# Editing a nanobody against eIF1

The target is eukaryotic translation initiation factor eIF1 from Neoptera.

Target sequence: MSIQNLNTFDPFADAIKGSDDDVQDGLVHIRIQQRNGRKTLTTVQGLSSEYDLKKIVRACKKEFACNGTVIEHPEYGEVLQLQGDQRENICQWLTKSGLAKPDQLKVHGF

Starting nanobody, numbered sequentially along the chain: QVQLQESGGGLVQPGGSLRLSCAASGFSISTNNMSWVRQAPGEGREWVSSIIAVIDQAYYADSVKGRFTIARDNVKNTLYLLMDSLKSDDTAVYYCARSDYERGRSYSSWGQGTQVTVSS

Computed backbone of the complex, before any changes:
Amino acid sequence: MSIQNLNTFDPFADAIKGSDDDVQDGLVHIRIQQRNGRKTLTTVQGLSSEYDLKKIVRACKKEFACNGTVIEHPEYGEVLQLQGDQRENICQWLTKSGLAKPDQLKVHGF
Amino acid sequence: QVQLQESGGGLVQPGGSLRLSCAASGFSISTNNMSWVRQAPGEGREWVSSIIAVIDQAYYADSVKGRFTIARDNVKNTLYLLMDSLKSDDTAVYYCARSDYERGRSYSSWGQGTQVTVSS
């Protein structure tokens, strides 16, 4: 938290309780899959299950001008899949949108 | 300069309703994540509700689900908390905050708070 808003209210003076206190910050894994002679796909795994991933993919498709969908992975559960190499786009967008902290993002294949 | 100003608190009987308002200036609520956080007397602060701007998705603490609704008026740049079926446990000072991350404790701006008192 930035310290610049320490007027008469200090978020560090009291613990904030609720669903935010109960959430474990896991890593959000961003990977590409490039198949021989096939288009590159970007996958995003580990976003909180409380987020509506269909709304997220819809926003990403509009922002990145790409195709995308939510897939069910046997090991990882619901995973966001985007057409093309969207690693930089999705990292910037997730951070700017508040859906993930910068230190939660692990980008594979850079 | 970023400012948040809550209003609409007051005294209400159990089962009653209130609408809290949070007027924002210095930034647009349409592109920023917003939260309500409350603090009961002698207790720590408790997250109540958030809205994620980019997907227009609302979240609620379990203690308020089904009774409270977070809403925005982007023309007035004002955040609302519509509170129904109020209980004595809802008595608290309610704060409006701009959130950097819905899942973290990262709040970049806070209002002064508005008192809600639910008395039997």

All structures and binding outcomes here are computational predictions, not measurements.

## Trial 1: R103→G

Binder R103, in CDR3, forms a salt bridge with target E50. With glycine in its place, computed binding is about the same, and the starting design remains the incumbent. G103 makes no lasting contact and the pose shifts, so the bridge appears dispensable in this design.

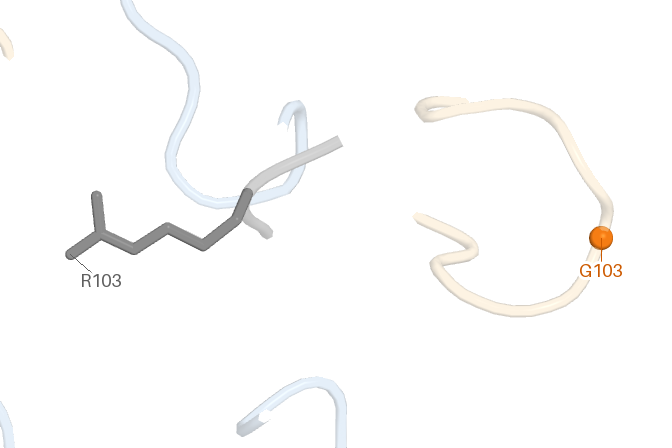
R103→G, with the old binder laid onto the new pose and no target residue near enough to draw; close-ups show old side chains gray, new ones orange and target residues blue. In every panel, a dashed line is a polar contact in that particular model; the description keeps to bonds found in a majority of the models.

## Trial 2: S106→F

CDR3 residue S106, which has no consistent target contact, becomes phenylalanine. The modelled interface deteriorates, and the edit is dropped. The variant cannot be placed confidently, perhaps because the loop has little room for a ring.

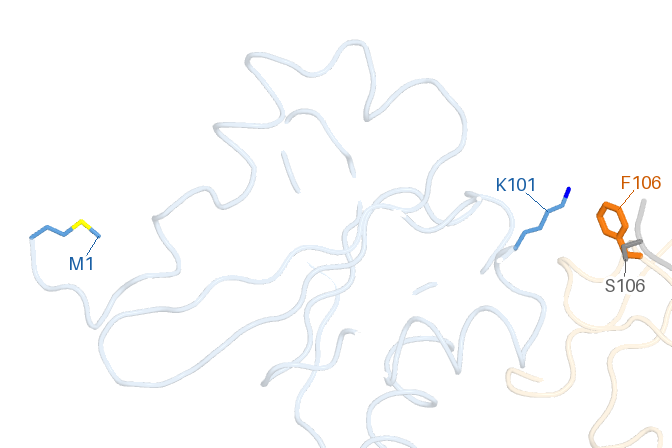
S106→F, with target M1 and K101.

## Trial 3: D100→K

This edit reverses the charge of CDR3 residue D100, which only grazes target G98. Predicted affinity increases, and the variant becomes the incumbent. The pose shifts, but K100 also just grazes G98, so its contacts do not explain the gain.

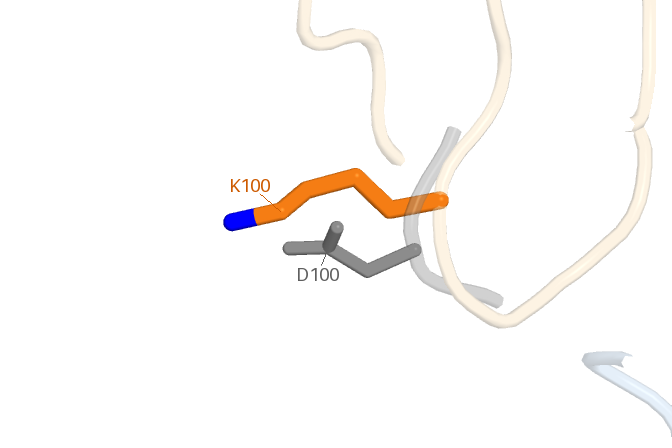
D100→K, with no target residue near enough to draw.

## Trial 4: I55→Y

In CDR2, I55 rests against K55 and I56 of a target helix. Tyrosine here makes a far poorer predicted binder, and the incumbent stays. No reliable pose emerges; the larger, flatter side chain probably fits this patch badly.

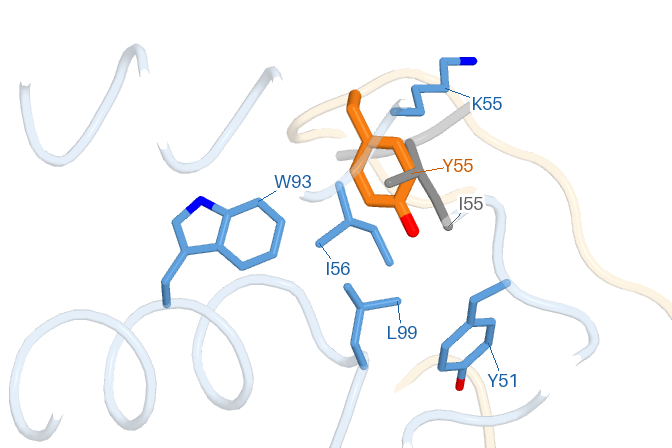
I55→Y, with target Y51, K55, I56, W93 and L99.

## Trial 5: Y101→L

Leucine replaces CDR3 residue Y101, which lightly touches target T95, G98 and L99. Computed binding goes down, so tyrosine is kept. L101 still brushes T95 and G98. Elsewhere, binder Y95 meets target F12, binder W110 hydrogen-bonds to target D10, and binder R105 no longer holds its charge near target K101. These seemingly helpful changes leave the decline unexplained.

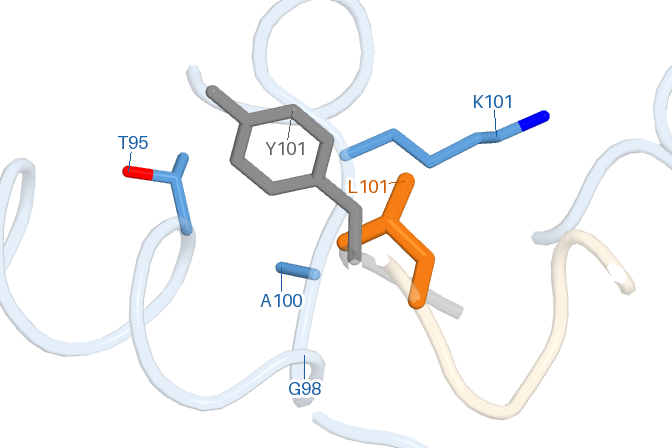
Y101→L, with target T95, G98, A100 and K101.

## Trial 6: R105→G/S106→G

Two CDR3 residues become glycine: R105, which lies against the likewise positive target K101, and S106, which has no stable partner. The modelled interface improves, and both edits enter the incumbent.

In a shifted pose, G105 skims target S19 and D20, while G106 stays free. Binder K100 gains hydrogen bonds to the backbone of target T95 and K96, and binder Y101 settles against target D20. Less repulsion and a more flexible loop may both help, though neither edit can be credited alone.

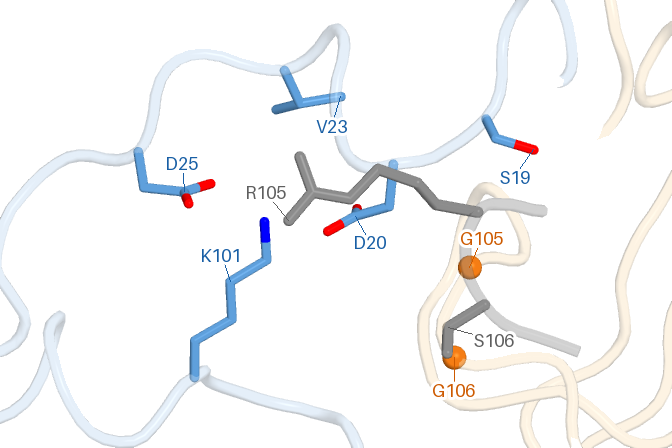
R105→G/S106→G, with target S19, D20, V23, D25 and K101.

## Trial 7: V54→S

CDR2 residue V54 sits against target W93 and S97. With serine, the modelled interaction gets weaker, and valine stays. S54 forms a hydrogen bond to S97, which apparently does not repay the lost nonpolar contact with the tryptophan.

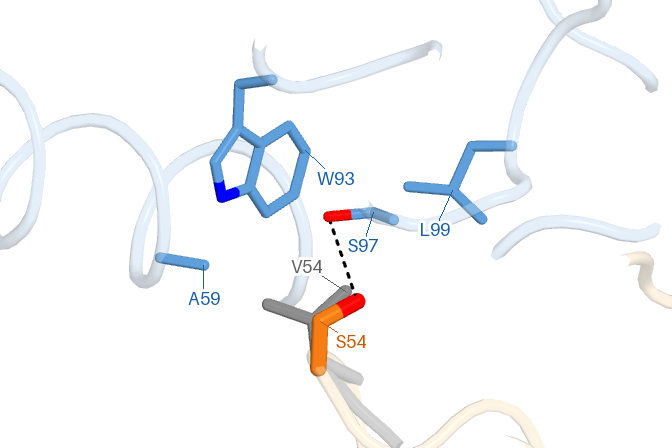
V54→S, with target A59, W93, S97 and L99.

## Trial 8: I55→M/Q57→H

Both edits fall in CDR2, where I55 contacts target K55 and I56, and Q57 hydrogen-bonds to the backbone of target E50 and D52. Predicted affinity decreases sharply, and neither edit is kept. The pose is uncertain. Flexible methionine may pack less snugly, or histidine may miss the bonds made by glutamine's amide; the trial cannot separate the two.

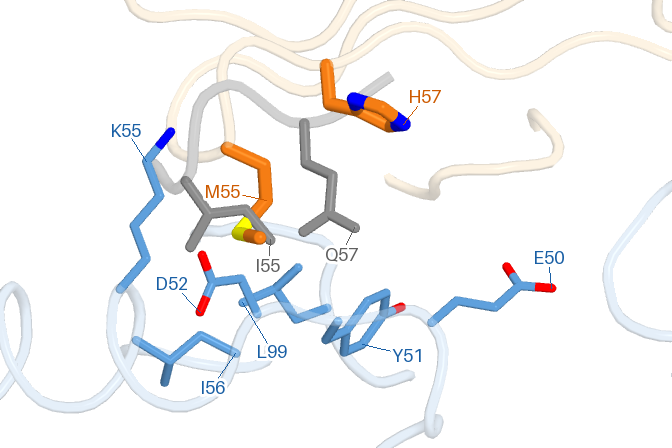
I55→M/Q57→H, with target E50, Y51, D52, K55, I56 and L99.

## Trial 9: N33→T

N33, in CDR1, hydrogen-bonds to the backbone of target S97. On changing it to threonine, computed binding goes down steeply, and the incumbent stands. The variant has no dependable placement. Threonine is also polar, but its shorter, branched side chain may not reach that backbone.

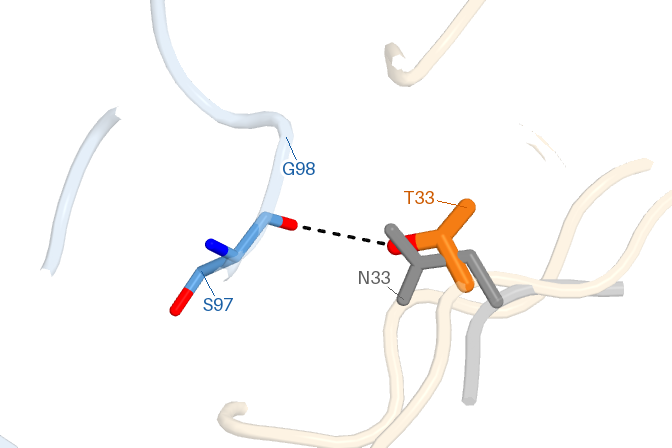
N33→T, with target S97 and G98.

## Trial 10: R103→L

In the incumbent, binder R103 now lies against target D20, and their backbones share a hydrogen bond. With leucine, the modelled interface deteriorates badly, so arginine is retained. No pose is predicted with confidence. Leucine could in principle make the same backbone bond, which suggests that the arginine side chain helps hold the loop in position.

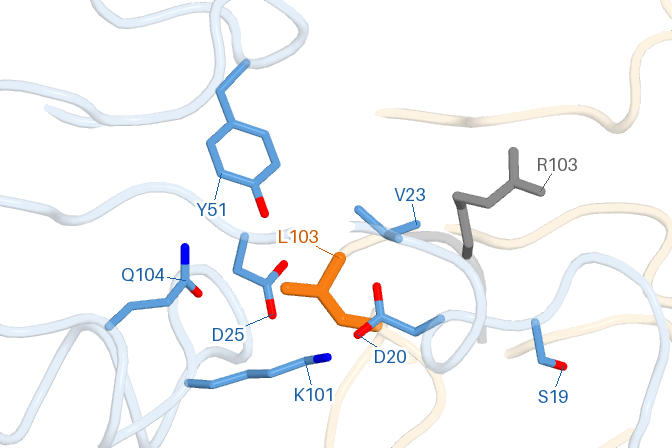
R103→L, laid onto the earlier design's pose, with target S19, D20, V23, D25, Y51, K101 and Q104.

## Trial 11: E102→G

CDR3 residue E102 touches and hydrogen-bonds to target Y51, but carries its negative charge close to target E50. Glycine leaves predicted affinity essentially unchanged, and the incumbent keeps glutamate.

G102 makes a backbone-to-backbone hydrogen bond with target G98. Binder I52 gains contact with target Y51 and L99, and binder Y107 with target S19. These gains and the relief of repulsion may roughly offset losing glutamate's hold on Y51.

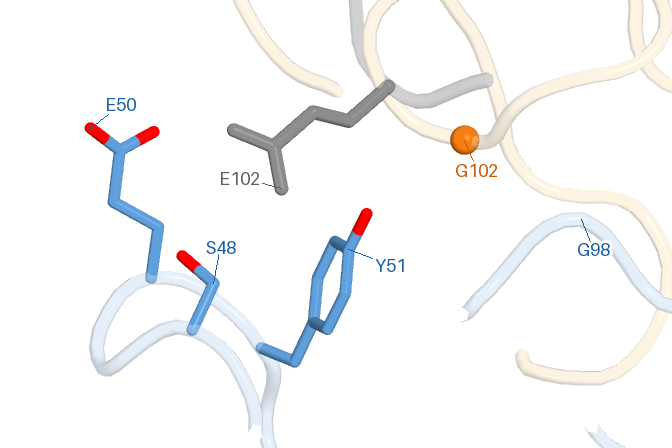
E102→G, with target S48, E50, Y51 and G98.

## Trial 12: Y101→N

Binder Y101, now nestled against target D20, G98 and K101, becomes asparagine. The variant is a much poorer predicted binder and is set aside. It adopts a different pose, with a hydrogen bond between the backbones of N101 and target G98. Since leucine also fell short, the broad aromatic ring probably matters here.

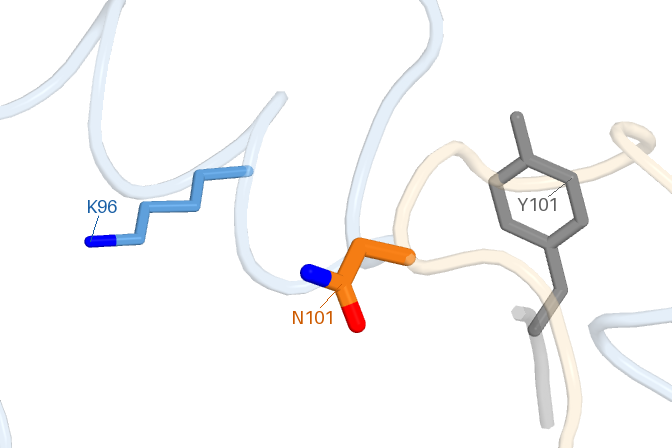
Y101→N, with the old binder laid onto the new pose and target K96 drawn.

## Trial 13: K100→T

Binder K100 hydrogen-bonds to the backbone of target T95 and K96 and leans on G98. Threonine makes the modelled interaction weaker, so lysine stays. T100 only brushes target S97 and G98, and binder Y107 loses its hydrogen bond to target S19. Lysine's reach and charge likely suit the end of this target helix, where backbone carbonyls tend to be exposed.

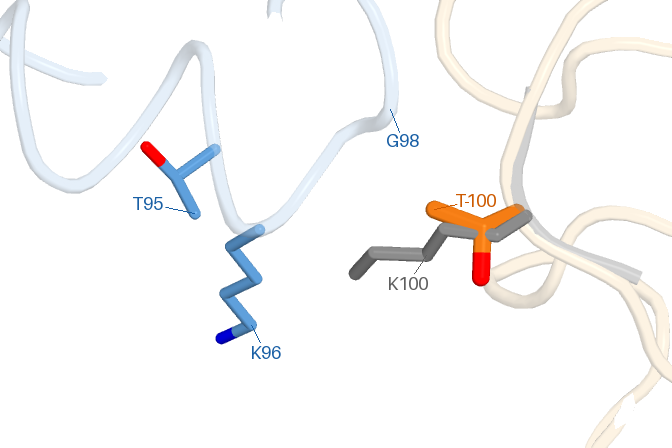
K100→T, with target T95, K96 and G98.

## Trial 14: R103→S

Serine replaces binder R103, which contacts target D20 and bonds to its backbone. Predicted affinity decreases greatly, and the edit is discarded. The nanobody sits differently, and S103 finds no steady partner. A small polar side chain seems unable to maintain the loop's arrangement.

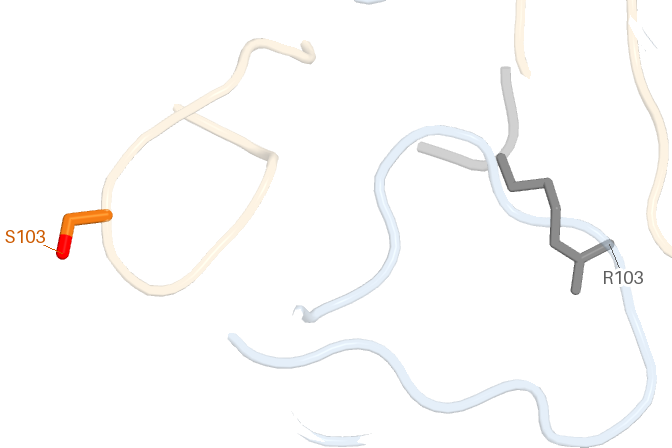
R103→S, with the old binder laid onto the new pose and no target residue near enough to draw.

## Trial 15: I55→N

Binder I55, packed against target K55 and I56, becomes the similarly sized but polar asparagine. The modelled interaction gets far weaker, leaving the incumbent in place. The pose is again unresolved. Together with the tyrosine and methionine-containing variants, this suggests that the patch favors isoleucine's compact, nonpolar shape.

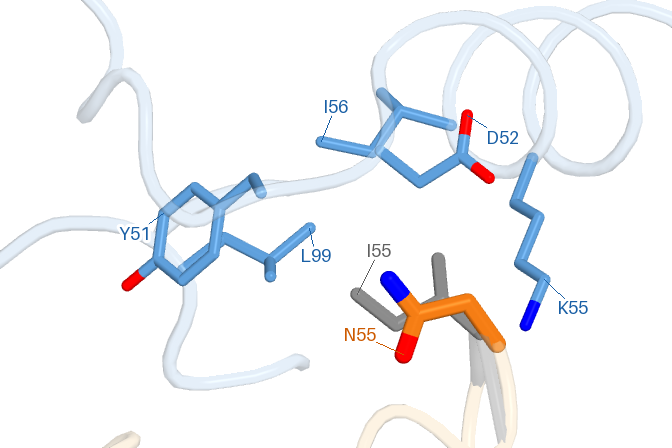
I55→N, laid onto the earlier design's pose, with target Y51, D52, K55, I56 and L99.

## Trial 16: R103→Q

Glutamine puts a long, polar, uncharged side chain where binder R103 meets target D20. Computed binding goes down markedly, and arginine remains. The pose changes, and Q103 has no persistent contact. Arginine's charge and reach probably suit this acidic part of the target. Its earlier dispensability, before the other CDR3 edits, suggests that this need depends on how the loop sits.

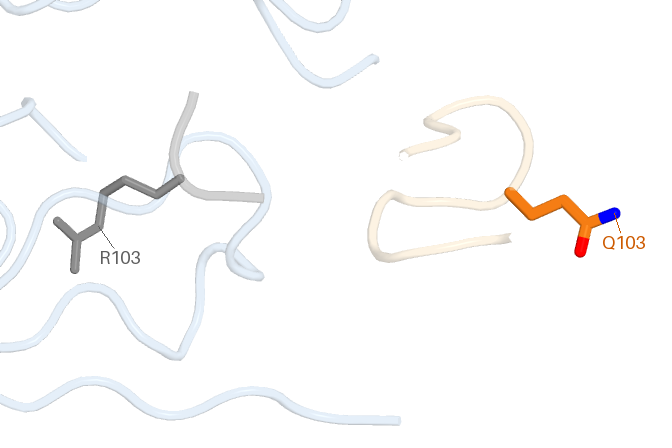
R103→Q, with the old binder laid onto the new pose and no target residue near enough to draw.

## Trial 17: E102→R

This edit reverses the charge of binder E102, which hydrogen-bonds to target Y51 and lies near target E50. The modelled interface improves greatly, and the variant becomes the incumbent.

R102 forms salt bridges with target D25 and E50, hydrogen-bonds to S48 and Y51, and lies along E50 and Y51. Binder R103 gives up its packing against target D20. Because removing the acid with glycine made little difference, the gain likely comes from arginine's own interactions more than from relief of repulsion.

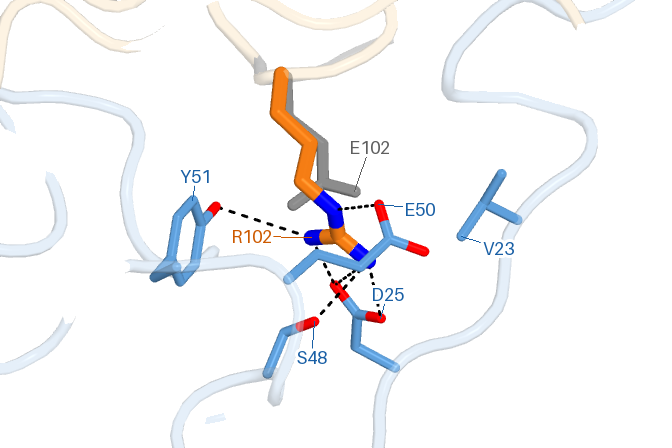
E102→R, with target V23, D25, S48, E50 and Y51.

## D100→K/E102→R/R105→G/S106→G

The best design carries these four CDR3 edits. It is a far better predicted binder than the start, and its interface is modelled with confidence.

Final sequence: QVQLQESGGGLVQPGGSLRLSCAASGFSISTNNMSWVRQAPGEGREWVSSIIAVIDQAYYADSVKGRFTIARDNVKNTLYLLMDSLKSDDTAVYYCARSKYRRGGGYSSWGQGTQVTVSS

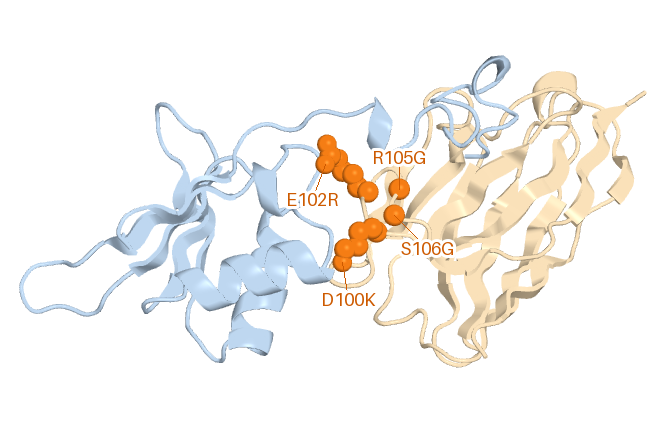
The whole final complex, with the target pale blue, the binder pale orange and the side chains that differ from the start as orange spheres.

## What eIF1 wants from a binder

The predictions favor long, positive side chains at particular CDR3 positions. Binder K100 reaches the backbone of target T95 and K96, R102 pairs with target D25 and E50, and R103 also bridges to E50 while its backbone bonds to target S19 and D20. Aromatic Y101 and the glycine pair at 105 and 106 complete the preferred loop.

Outside CDR3, the models favor branched, nonpolar V54 and I55 against the target helices, and the amide of N33 at the backbone of target S97. Binder Q57, edited only alongside I55, and the unedited Y59 bond to the backbone of target E50. Framework residues V37, R45, E46, W47 and W110 contact the target loop from I16 to S19, though their importance is untested.

The predictions argue against a polar residue at binder position 54, a bulky or polar one at 55, threonine at 33 or 100, and loss of the ring at 101. They also disfavor phenylalanine at 106 and, once CDR3 lies against target D20, an uncharged residue at 103.